The target was the ketoreductase (KR) domain-containing protein from Xylariales.

Target sequence: MATASLEAANLFNVKGLVAVITGGGSGLGLMMAHALALNGAHKVYIIGRRQSVLEAASKSVPTNNIIPIVGDVLSKDSLASAVSQITSDVGYINIFIANSGIGGPQAALSKPLPPNSTLQDFIQSWSSVSIEEYEKTFELNVSAVWFSIMAFLPLLEKGNEKGNVAQRSQVLTTSSIAGFNGMAPSYRI

Starting minibinder: MLRIKTPDNELEVHVEELPGGMAIFQSIIRAPDIVITKTFEALASPEDRFIELAIENFEEFVEARS

Predicted structure:
């Protein structure tokens, strides 16, 4: 029985790790890229739509191991191009972090309410989103993440063969819910 | 929680309700050589659709590796 899991000590010892982070040019994705890059990762590829944001992110660490790739995770051709670039550069990855999402009615729900807002104001704000529009946006986000995982799967398999790190290749997803994590009180009615 | 096992792979699906009608949706595919963890924080209303997609994605994962 394997009791070995992804321990905190293994996460902190990321020497030689090759990572890909979508949405890695800003916010939580950039924080993760910094953590890996400054703690000995071999390369951290960050994928995003805006070249200037990615370039600033790559220059934000002195280690020169954050590598920008311009790409759109909603485009299968763009995903294939990113995979091809990484294949030509290193030929494997050990971790893929899907941190990007599709904007939509969900973004309105994440905005903080004004000061002096009441519970009724919160309920009103939440109720303004069409359930059908929200569900379609949610489904697109789930599917887009899945397509990106499948696109990078061959590089992750090559990572398992490489032997550069003790950890097996992994896929993680993250989502940013700013209104949930720090702003929303418990509203259990 | 939903769990589906094949000889080499396992899918787990979790949905945790949160205040304000939100939920954490998580699916975990475990294979001998890789663990795929997907986590989404969103309104709880699309729970059934998330589960359907998790199952479809798992079936696609298993087929691609057979």
């Amino acid at each position: 029985m394997a009791t070995a899991s992804l321990e905190a000590a293994n996460l902190f010892n990321v020497k030689g790790l090759v990572a890909v982070i979508t949405g890695g040019g800003s916010g939580l994705g950039l924080m993760m890229a910094h953590a890996l890059a400054l703690n000995g990762a071999h390369k951290v590829y960050i994928i995003g739509r805006r070249q200037s944001v990615l370039e600033a992110a790559s220059k934000s660490v002195p280690t020169n191991n954050i590598i920008p790739i311009v790409g759109d995770v909603l485009s299968k051709d763009s995903l294939a191009s990113a995979v091809s670039q990484i294949t030509s550069d290193v030929g494997y990855i050990n971790i893929f972090i899907a941190n990007s999402g599709i904007g939509g009615p969900q973004a309105a729900l994440s905005k903080p309410l004004p000061p002096n807002s009441t519970l009724q104001d919160f309920i009103q704000s939440w109720s303004s989103v069409s359930i059908e529009e929200y569900e379609k946006t949610f489904e697109l986000n789930v599917s887009a993440v899945w397509f990106s995982i499948m696109a990078f799967l061959p590089l992750l398999e090559k990572g398992n063969e490489k032997g550069n790190v003790a950890q097996r290749s992994q896929v993680l997803t993250t989502s940013s819910i700013a209104g949930f994590n720090g702003m929303a009180p418990s509203y259990r009615i | 929680m939903l769990r589906i096992k094949t000889p080499d792979n396992e899918l787990e699906v979790h949905v945790e309700e949160l205040p304000g009608g939100m939920a954490i949706f998580q699916s975990i595919i475990r294979a001998p050589d890789i663990v795929i963890t997907k986590t989404f924080e969103a309104l709880a209303s699309p729970e059934d659709r998330f589960i359907e997609l998790a199952i479809e994605n798992f079936e696609e994962f298993v087929e691609a590796r057979s």

All structures and binding effects described here were computed, not measured.

## Trial 1: positions 37 and 41

Tyrosine in place of the binder's Thr37, with leucine in place of Glu41, was predicted to be harmful. Thr37 had paired its backbone with target Val171 and Thr173, while Glu41 only grazed the target. The variant could not be placed reliably, leaving the cause unclear.

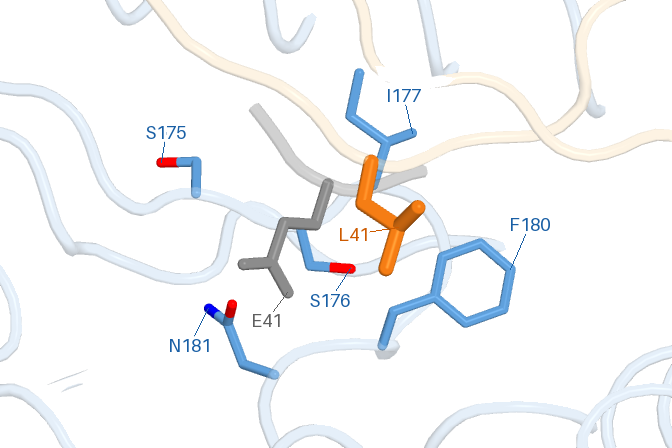
Leucine in place of Glu41 near target Ser175, Ile177 and Asn181, with the old side chain gray, the new orange and target residues blue. Each close-up shows one of several predicted models, with close polar atoms joined by dashes; the text counts only contacts that most of the models share.

## Trial 2: positions 38 and 49

Tyrosines in place of Lys38 and Arg49 brought a predicted loss. Lys38 had lain against target Trp146, Ile149 and Thr173, and Arg49 had formed a salt bridge with target Glu139. Losing that charge pairing may have mattered, but no dependable binding mode emerged.

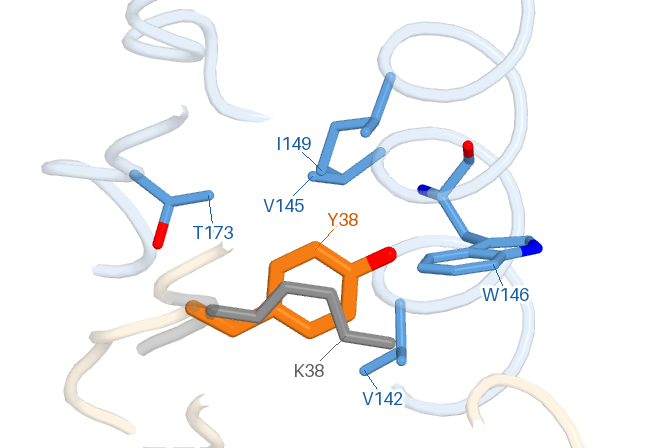
Tyrosine in place of Lys38, with target Trp146, Ile149 and Thr173.

## Trial 3: positions 37 and 38

With isoleucine in place of Thr37 and glutamine in place of Lys38, the binder was predicted to bind far more tightly. Ile37 preserved the strand pairing and added contact with target Leu172. Gln38 kept target Ile149 and Thr173 but left Trp146. Extra hydrophobic contact and removal of a charge from nonpolar surroundings could both have helped. This became the parent.

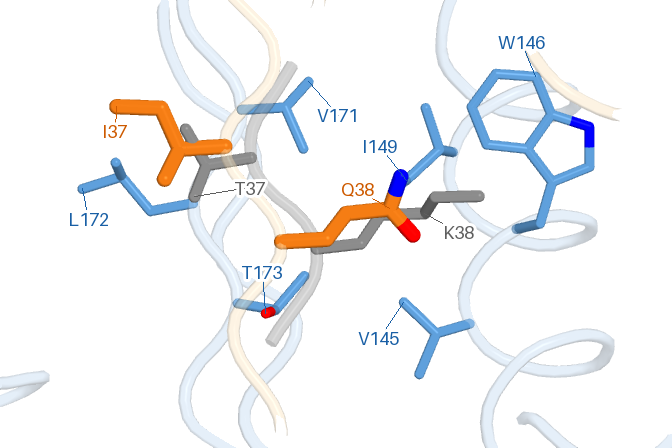
Isoleucine in place of Thr37 and glutamine in place of Lys38, with target Ile149, Leu172 and Thr173.

## Trial 4: positions 43 and 46

Arginine in place of Leu43 and leucine in place of Pro46 left predicted binding about the same. Arg43 held on to target Tyr134 and reached Pro185, while Leu46 added target Tyr134 and Glu135 to its Phe138 contact. Contacts lost at target Ile177 and Ala178 perhaps offset these. The parent stayed.

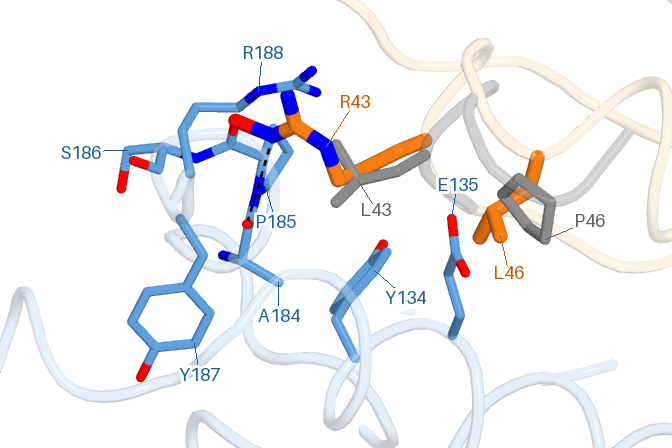
Arginine in place of Leu43 and leucine in place of Pro46, with target Tyr134, Glu135 and Pro185.

## Trial 5: positions 29 and 31

Valine in place of Ile29, with threonine in place of Ala31, was predicted to weaken binding. Val29 still touched target Trp146, but Thr31 lost alanine's backbone hydrogen bond to target Arg168. Although binder Asp33 gained a salt bridge to that arginine, binder Val35 lost its pairing with target Val171, suggesting that this end of the strand had loosened.

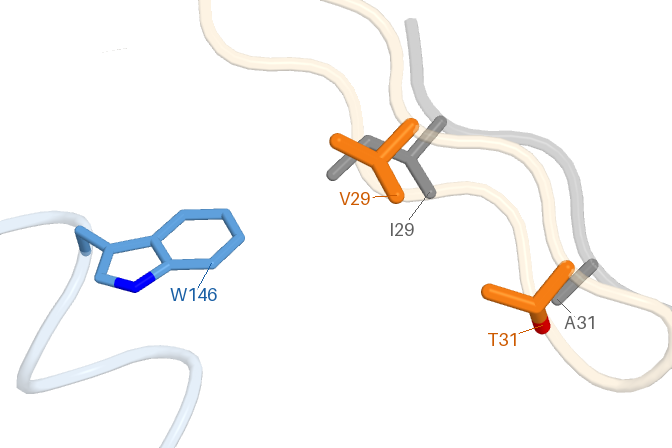
Valine in place of Ile29 and threonine in place of Ala31, with target Trp146.

## Trial 6: positions 18 and 41

Phenylalanine in place of Leu18 and aspartate in place of Glu41 were predicted to be harmless. Neither residue at 18 engaged the target. Asp41 traded backbone bonds with target Ile177 and Ala178 for a hydrogen bond to Ser176, apparently an even exchange. The parent was retained.

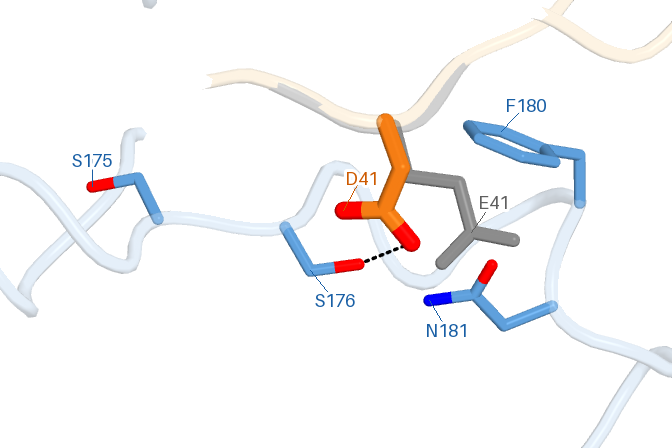
Aspartate in place of Glu41, beside target Ser175 and Ser176.

## Trial 7: positions 19 and 61

A binder with alanine in place of Pro19 and tryptophan in place of Phe61 was predicted to bind more weakly. Position 19 made no lasting target contact. On the binder's helix, Trp61 kept target Trp146 and Leu153 and added Met150, which binder Glu60 lost. These contacts did not explain the decline.

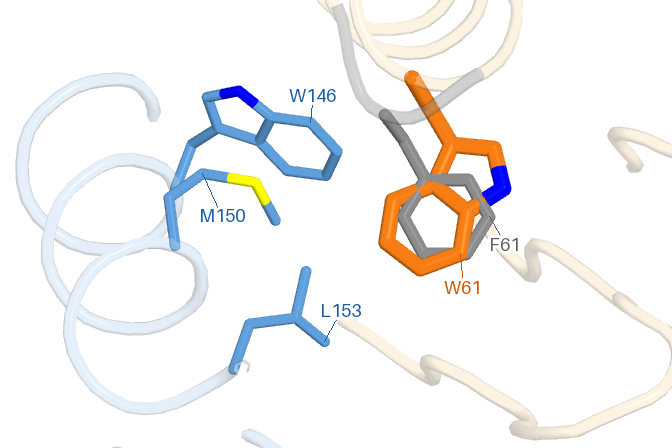
Tryptophan in place of Phe61, with target Trp146, Met150 and Leu153.

## Trial 8: positions 34 and 50

Glutamine in place of Ile34 and isoleucine in place of Phe50 caused a large predicted loss. Ile34 had rested against target Leu156, and Phe50 against target Phe138 and Val142. The variant's position was uncertain, but a polar amide and a smaller, nonaromatic side chain might each have suited these hydrophobic patches poorly.

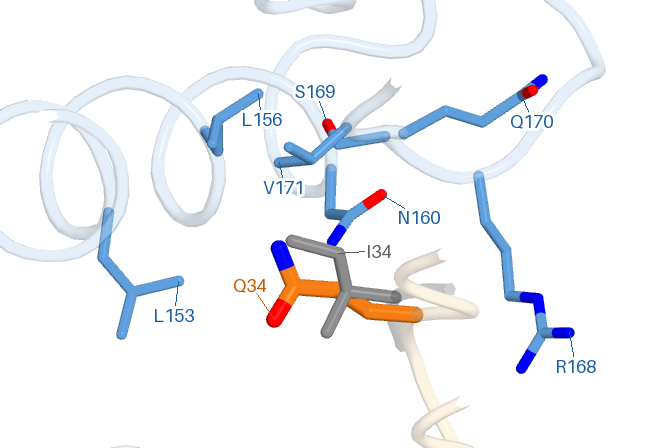
Glutamine in place of Ile34, laid onto the earlier design's pose, near target Leu153 and Leu156.

## Trial 9: positions 35 and 43

Leucine in place of Val35 and tyrosine in place of Leu43 made little predicted difference. Leu35 extended its backbone pairing from target Val171 to Ser169, and Tyr43 reached target Trp126 while keeping Tyr134. Both positions hydrogen-bonded through the backbone, which may explain their tolerance. Neither edit was kept.

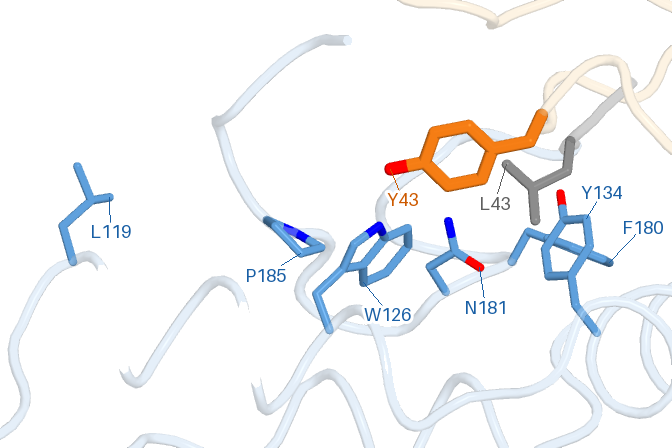
Tyrosine in place of Leu43, with target Trp126 and Tyr134.

## Trial 10: positions 37 and 53

Valine in place of Ile37, with tyrosine in place of Leu53, was predicted to be very harmful. Val37 retained the strand pairing and target Leu172, and Tyr53 still met target Glu139 and Val142. A poorer fit of the smaller valine or bulkier tyrosine was possible, but the contacts revealed no clear cause.

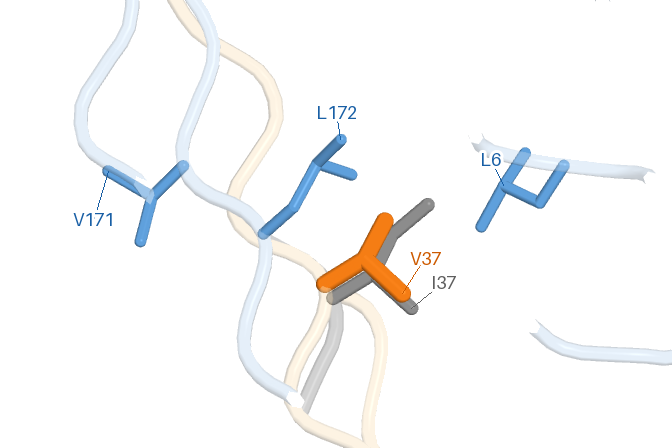
Valine in place of Ile37, with target Val171 and Leu172.

## Trial 11: positions 19 and 32

Asparagine in place of Pro19 and alanine in place of Pro32 were predicted to be neutral. Position 19 remained out of contact, and Ala32 kept the loop's backbone hydrogen bond to target Arg168, which evidently did not require proline. The parent stood.

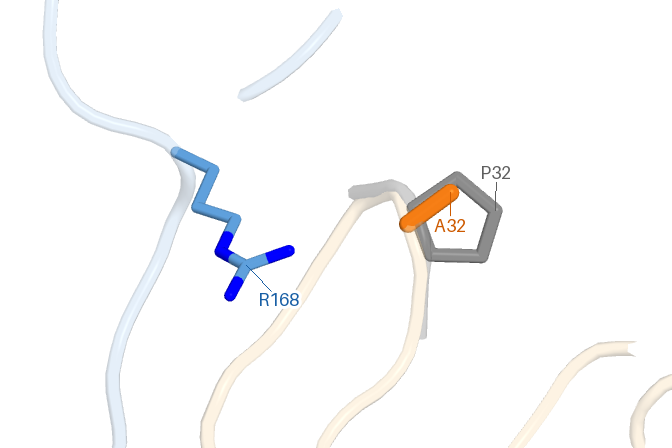
Alanine in place of Pro32, beside target Arg168.

## Trial 12: positions 20 and 50

With methionine in place of Gly20 and tryptophan in place of Phe50, the design was predicted to bind far more weakly. Met20, like glycine, formed no steady target contact. Trp50 still met target Phe138 and Val142, but binder Phe25 lost Phe138. The larger ring may have disturbed this aromatic cluster, or the loop may have needed glycine's flexibility.

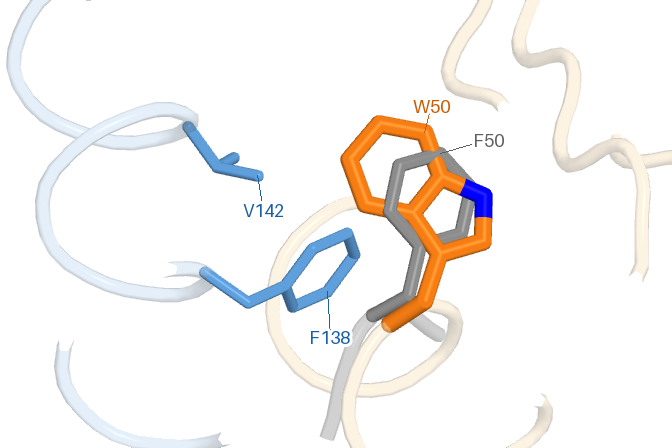
Tryptophan in place of Phe50, with target Phe138 and Val142.

## Trial 13: positions 46 and 57

Leucine in place of Pro46 and glutamine in place of Asn57 gave a predicted gain. Leu46 again spread from target Phe138 onto Tyr134 and Glu135. Gln57 stayed against target Trp146, which binder Ile36 now also touched. Since Leu46 had brought no gain alongside Arg43, the longer glutamine or the combination may have been responsible. Both edits passed into the parent.

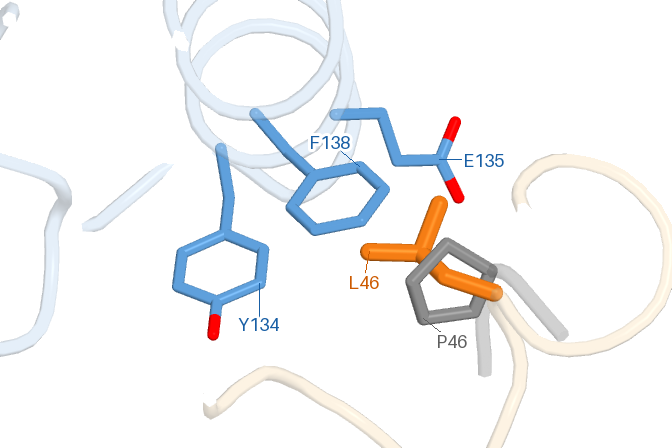
Leucine in place of Pro46, with target Tyr134, Glu135 and Phe138.

## Trial 14: positions 35 and 43

Threonine in place of Val35 and arginine in place of Leu43 were predicted to be harmless. Thr35 preserved backbone pairing with target Ser169 and Val171, and Arg43 kept leucine's contacts with target Tyr134. With those interactions unchanged, the parent was not displaced.

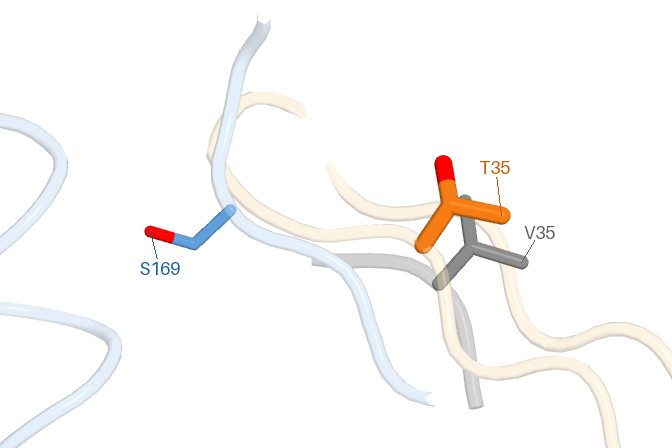
Threonine in place of Val35, beside target Ser169.

## Trial 15: positions 43 and 45

Arginine in place of Leu43, with glycine in place of Ser45, was predicted to be helpful. Arg43 added target Phe180 to its Tyr134 contact, and binder Thr39 gained backbone pairing with target Thr173 and Ser175. Gly45, like serine, made no steady target contact. Because earlier Arg43 variants were neutral, glycine may have let the loop and adjoining strand settle better. Both edits were kept.

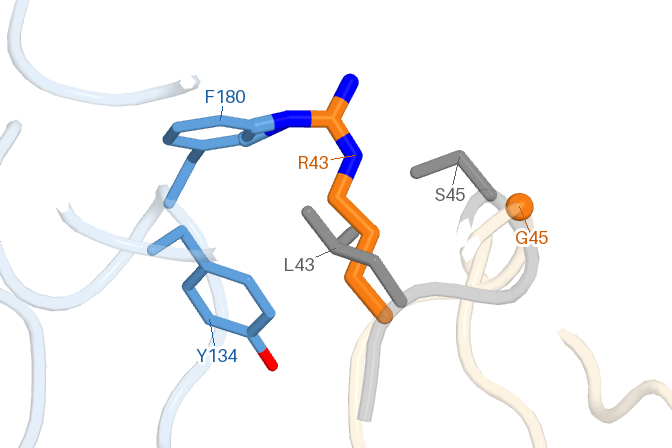
Arginine in place of Leu43 and glycine in place of Ser45, with target Tyr134 and Phe180 and the old binder laid onto the new pose.

## The resulting design

The best design combined Ile37, Gln38, Arg43, Gly45, Leu46 and Gln57. It was predicted to bind far more tightly than the start, through a confidently modelled interface.

Final sequence: MLRIKTPDNELEVHVEELPGGMAIFQSIIRAPDIVIIQTFEARAGLEDRFIELAIEQFEEFVEARS

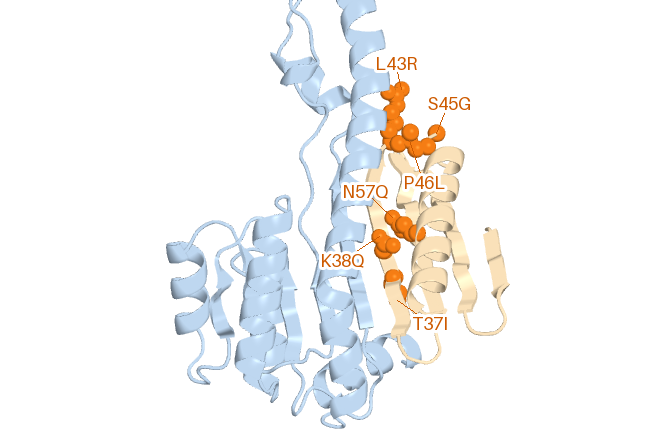
The final complex, with the target pale blue, the binder pale orange and side chains that differ from the start as orange spheres.

The predictions favored a binder strand, residues 35 to 41, pairing with the target's backbone from Val171 to Ile177. Isoleucine at 37, against target Leu172, and neutral glutamine at 38, against target Ile149, accompanied the largest gain. Positions 35 and 43 tolerated varied side chains.

The target's helices called mainly for hydrophobic partners: binder Phe25, Leu46 and Phe50 at Phe138; Phe40 and Leu53 at Val142; Ile29, Ile36 and Phe61 at Trp146; and Ile34 at Leu156. Binder Gln57 and Glu60 also met Trp146, while binder Arg49 and Arg65 formed salt bridges with target Glu139 and Glu157. Glycine suited loop position 45.

The predictions argued against replacing the binder's Phe50, putting larger aromatics at 37, 38, 49, 53 or 61, making 34 polar, or shortening Ile29 or Ile37. Each was tested only alongside another edit, so these cautions remained inferences.